Side-chain swaps in a minibinder against a DUF1311 protein

The target, a DUF1311 domain-containing protein from Silanimonas sp.: MVRILVPLLLCAAFAPGSTSASDRQFTSCMHRAGGITLEMLNCIGQAQERAEARLATTLSKAIGSLSPSRHDSLGDAQRAWLAYRRAHCGFLADPEGGTSASLVSADCWLSLTQERVAFLDTLVDHSTVLLR

The starting binder, a 93-residue minibinder: DDDDDEEIIEALEEIAESGDFEWRVHALFFRELARELRAIDDSEEFERRLVRLIAEYGRRLRGDKAELRRVFRRLRRKGMSPELEAVFADILA

The site is a mostly helical face of the target. The binder's second helix lies across it, meeting hydrophobic target residues such as L38, I44, A106 and W109 and the small, polar S102. Its third helix and the following loop approach target E39, N42, Q46 and E49.

Nothing here has been assayed: every structure and every effect on binding is a model's prediction. Each variant is made from, and compared with, the best design so far, called the template. All swaps are in the binder.

1. Problem: Is predicted binding better after L28->F and R62->A? Solution: No, it's worse. In the template, L28 in the second helix rests on target S102, S105 and A106, while loop residue R62 makes a backbone hydrogen bond to target E49. The variant has no reliable docked position. Phenylalanine may be too bulky here, but the two swaps cannot be judged separately.

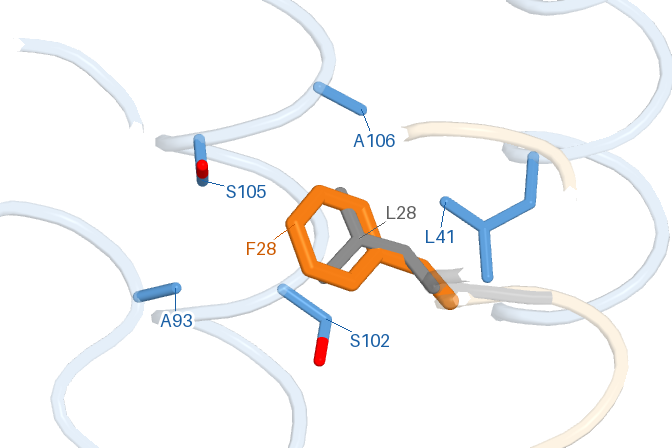
L28->F near target S102, S105 and A106, with the old side chain in gray, the new one in orange and target residues in blue. These views use one predicted model apiece and draw its polar contacts as dashes; the text goes by what most predictions agree on, which may be fewer bonds.

2. Problem: Do H26->G and V51->T disrupt association with the target? Solution: No, predicted association is about the same, so the template stays. Glycine gives up the hydrogen bond from H26, in the second helix, to target E49, which suggests that this bond is dispensable. Position 51, in the third helix, has no lasting target contact as valine or threonine.

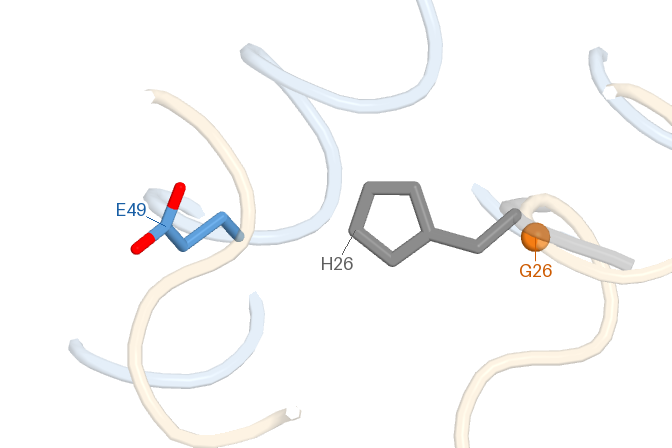
H26->G beside target E49.

3. Problem: Should L28->A with L61->S be considered a gain-of-binding variant? Solution: No, it is predicted to lose binding. Alanine shortens the side chain lying on target S102, S105 and A106, and serine replaces a loop leucine that only grazes target E49. The model cannot place this variant with confidence.

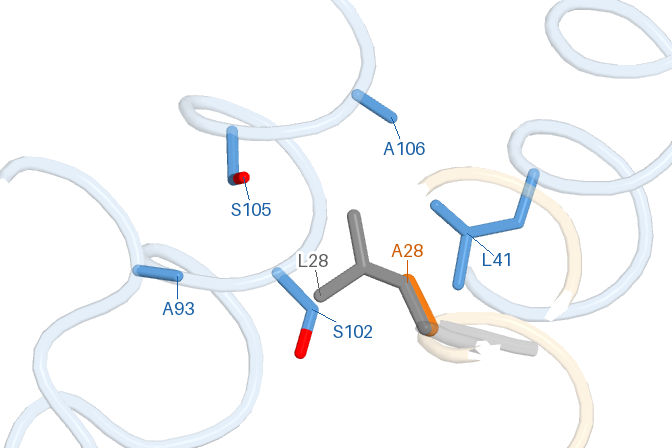
L28->A with target L41, A93, S102, S105 and A106.

4. Problem: If we make L28->A alone, do we lose affinity? Solution: Yes, predicted affinity falls. Again no dependable complex emerges, so this swap is enough to do harm without L61->S. Leucine probably fills space over the small target residues S102, S105 and A106 that a methyl group cannot reach.

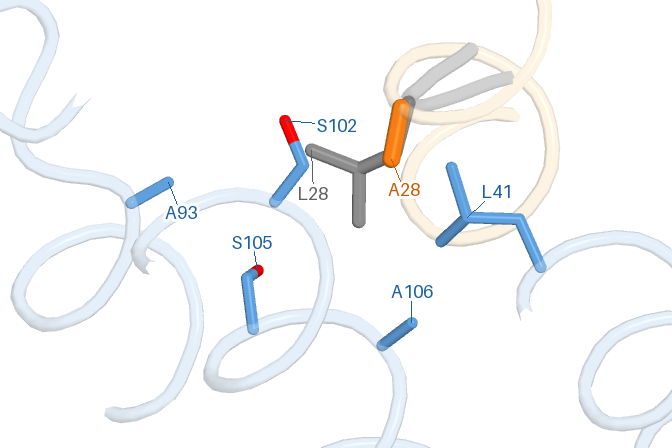
L28->A among target S102, S105 and A106.

5. Problem: Is predicted binding better after G63->K? Solution: Yes, far better, and this becomes the template. Loop position 63 just brushes target E49 both before and after, while binder W23 gains a hydrogen bond to target E52. A positive charge may suit this acidic patch, or replacing glycine may steady the loop, but the local contacts do not explain so large a gain.

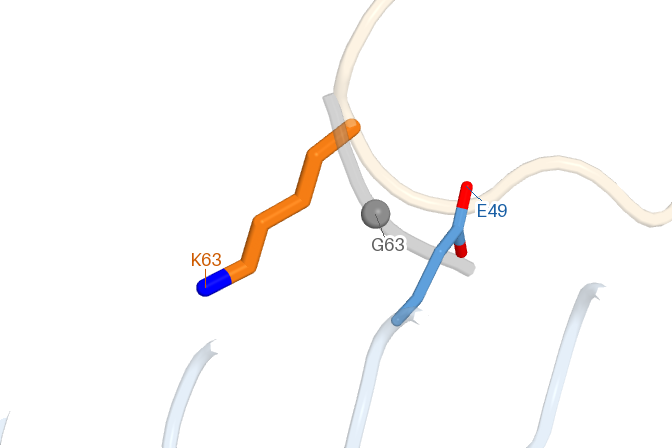
G63->K near target E49.

6. Problem: Do E22->D and F29->L disrupt association? Solution: Yes, predicted association is severely disrupted. In the template, loop residue E22 makes a backbone hydrogen bond to target R86, and F29 in the second helix leans on target L38. Both swaps keep the general chemistry while shrinking the side chain, yet the docking becomes uncertain. Either could be responsible.

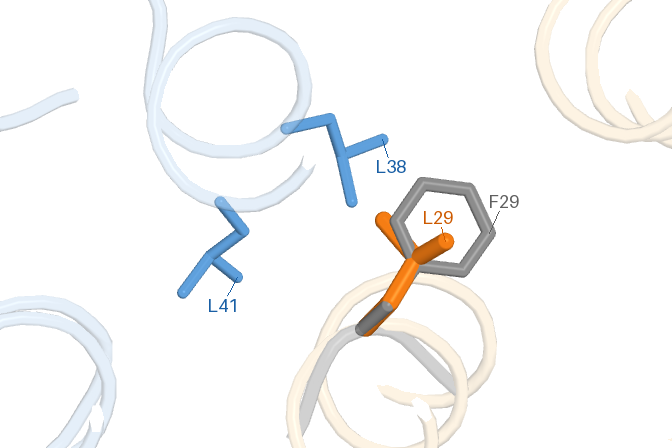
F29->L with target L38 and L41.

7. Problem: Should E22->W with R60->N count as a gain-of-binding variant? Solution: No, the predicted loss is large. R60, in the third helix, forms a salt bridge with target E39 and lies along N42 and Q46. Asparagine is shorter and cannot supply that charge, while tryptophan replaces an acid near target R86. No trustworthy arrangement remains to show which matters more.

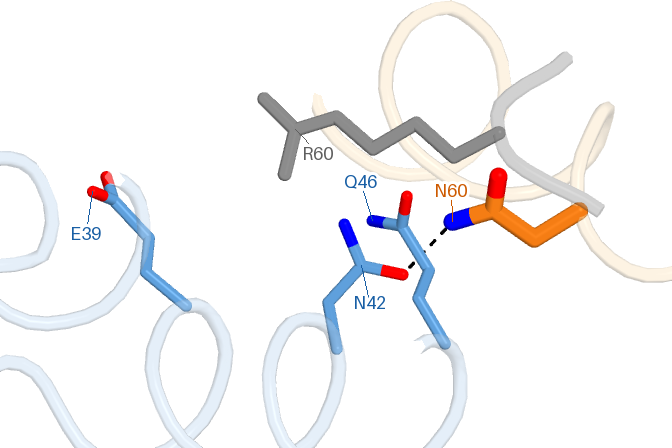
R60->N with target E39, N42 and Q46.

8. Problem: If we make L28->T and R31->V, do we lose affinity? Solution: Yes, predicted affinity falls steeply, and the binder finds no convincing position. Threonine shortens the side chain at 28, and valine cannot make R31's hydrogen bonds to target S102 and the backbone of A93. Both newcomers are also beta-branched, which may unsettle the second helix.

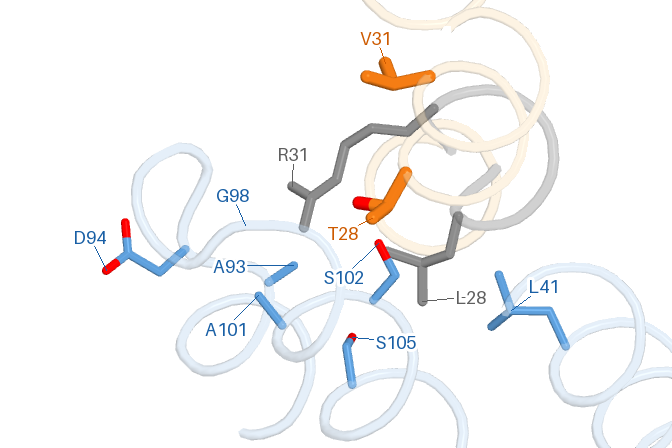
L28->T and R31->V near target A93, S102 and S105.

9. Problem: Is predicted binding better after H26->Q and R35->Q? Solution: No, it's far worse, with no well-defined complex. H26 has no consistent target contact in the current template, whereas R35, further along the same helix, covers target G98. Since position 26 tolerated glycine earlier, losing the long, charged arginine is the likelier cause, though it is not tested alone.

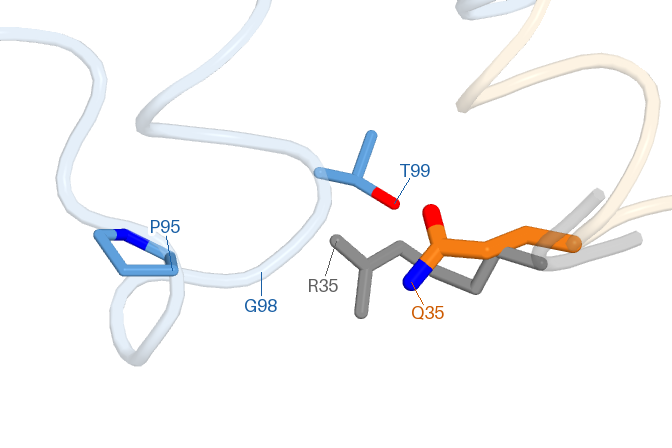
R35->Q beside target P95, G98 and T99.

10. Problem: Does L61->N disrupt association? Solution: Yes, predicted association is disrupted. The leucine's glancing touch on target E49 disappears, as does neighbouring R62's backbone hydrogen bond to E49, although binder F29 gains contact with target N42. In this template, the swap may shift the loop unfavorably.

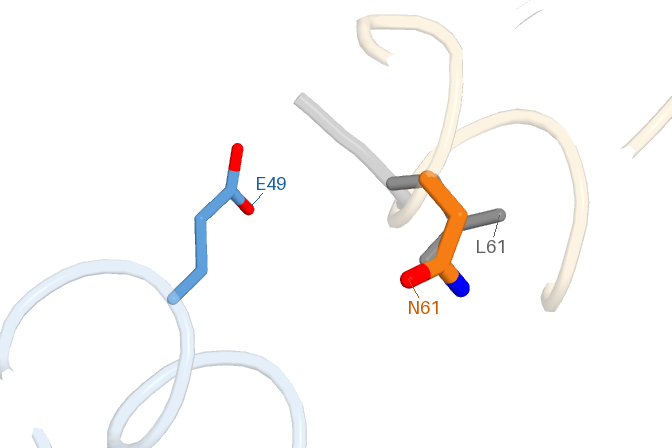
L61->N near target E49.

11. Problem: Should L28->P with L33->V be considered a gain-of-binding variant? Solution: No, it is predicted to lose a great deal of binding. L28 sits on target S102, S105 and A106, and L33 on target L38. Both swaps trim hydrophobic side chains, and a mid-helix proline also breaks backbone hydrogen bonding. Either effect could explain why the model no longer settles on a placement.

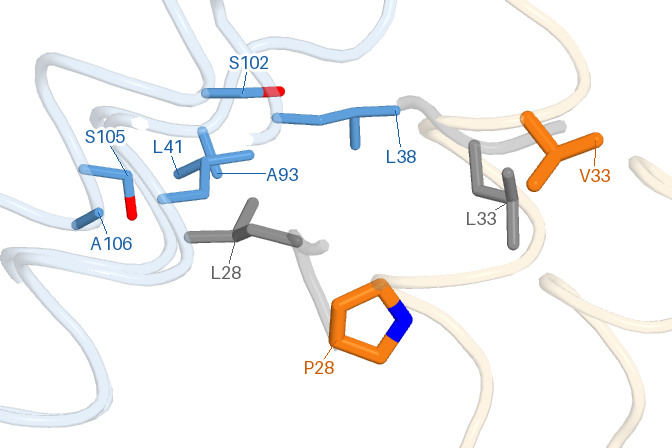
L28->P and L33->V, laid onto the earlier design's pose, with target L38, S102, S105 and A106.

12. Problem: If we make R24->P and L53->A, do we lose affinity? Solution: No, we gain a great deal of predicted affinity, and both swaps enter the template. Proline keeps position 24 on target W109 while removing a positive charge close to target R86. It also sits at the start of the second helix, where proline is usually comfortable. In the third helix, A53 only skims target L38, which L53 pressed against.

Elsewhere, binder V25 trades target W109 for L41, F29 reaches N42, R60 gains a hydrogen bond to Q46, and W23 loses its hydrogen bond to E52. Relieved repulsion and a resettled interface are both plausible, and neither swap can claim the credit alone.

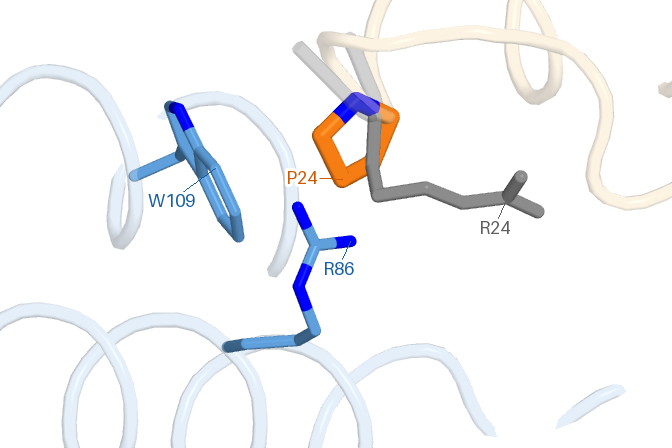
R24->P with target R86 and W109.

13. Problem: Is predicted binding better after W23->F? Solution: No, it's worse. The tryptophan, in the loop just before the second helix, spans target Q48, E49 and E52, whereas phenylalanine reaches only E52. The broader ring system appears necessary to cover this stretch of target helix.

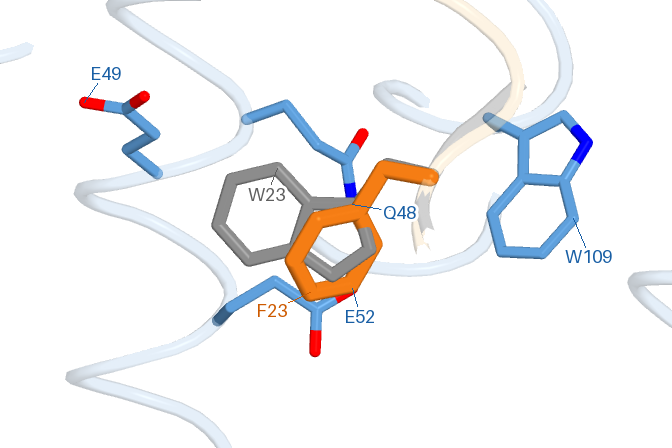
W23->F with target Q48, E49, E52 and W109.

14. Problem: Does Y57->F disrupt association? Solution: Yes, association is predicted to weaken. Either ring at this third-helix position makes only marginal contact with target N42, but with phenylalanine, binder R60 loses its hydrogen bond to target Q46. The tyrosine hydroxyl may help indirectly, by organizing the surroundings of R60.

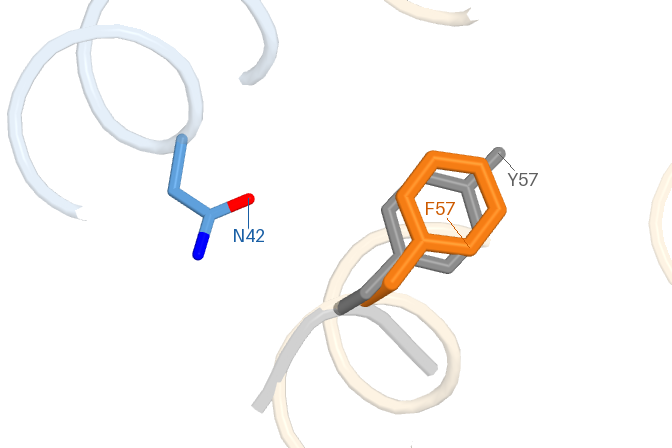
Y57->F beside target N42.

15. Problem: Should A53->E with R60->Q count as a gain-of-binding variant? Solution: No, it loses heavily in predicted binding. Q60 still lies on target N42 and Q46, but the salt bridge to E39 and the hydrogen bonding to Q46 are gone. E53 restores packing on target L38, though with a charged group beside a hydrophobic one. As with R60->N, the lost salt bridge is a plausible cause, but a second swap clouds the verdict.

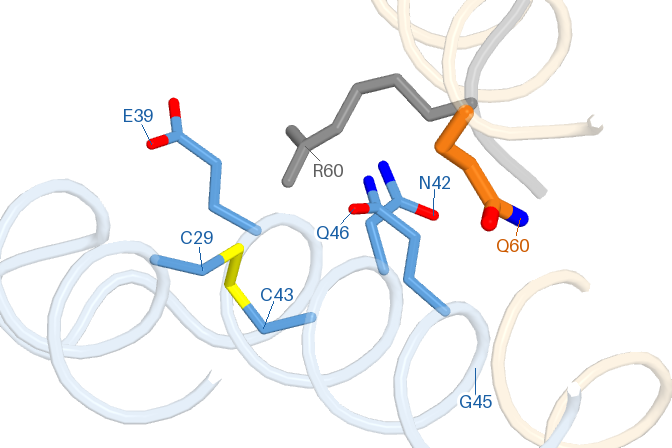
R60->Q with target E39, N42 and Q46.

16. Problem: If we make E47->N and L61->N, do we lose affinity? Solution: No, predicted affinity rises, and both swaps are kept. Position 47, in the third helix, stays clear of the target either way. L61 rests on target G45 in this template, and asparagine gives that up, so the contacts do not explain the gain. L61->N alone hurt an earlier template; the difference may come from E47->N or from the intervening swaps.

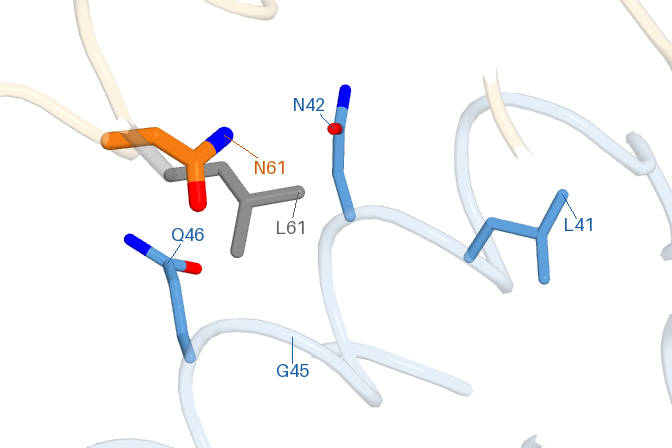
L61->N near target N42, G45 and Q46.

The best design overall carries R24->P, E47->N, L53->A, L61->N and G63->K. It is predicted to bind far better than the start, with a confidently modelled interface.

Its sequence: DDDDDEEIIEALEEIAESGDFEWPVHALFFRELARELRAIDDSEEFNRRLVRAIAEYGRRNRKDKAELRRVFRRLRRKGMSPELEAVFADILA

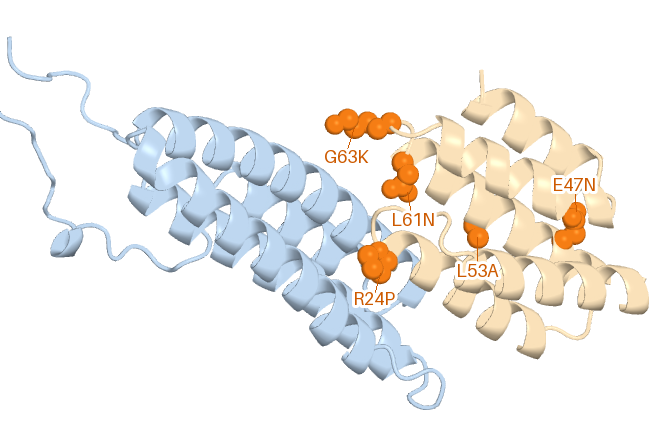
The final complex, with the target in pale blue, the binder in pale orange and side chains that differ from the start as orange spheres.

What does this target want? The predictions favor a hydrophobic helix face, with binder V25 on target L41, I44, G45 and A106, L28 on S102 and A106, and F29 and L33 on L38. Leucine looks well sized at 28, where every variant carrying a replacement fares worse. At one end, they favor a broad tryptophan at 23 over target Q48, E49 and E52, and proline at 24 against W109.

Long polar side chains complete the modelled interface: binder R31 bonds to target A93 and S102, E32 bonds to T99 and S102, and R35 covers G98. Facing the acidic patches, the predictions favor arginine at 60 for target E39 and lysine at 63 by E49, with tyrosine kept at 57.

They argue against shrinking 23 or 28 and, less firmly because those swaps came in pairs, against proline in mid-helix, removing the arginines at 31, 35 or 60, or keeping a positive charge beside target R86.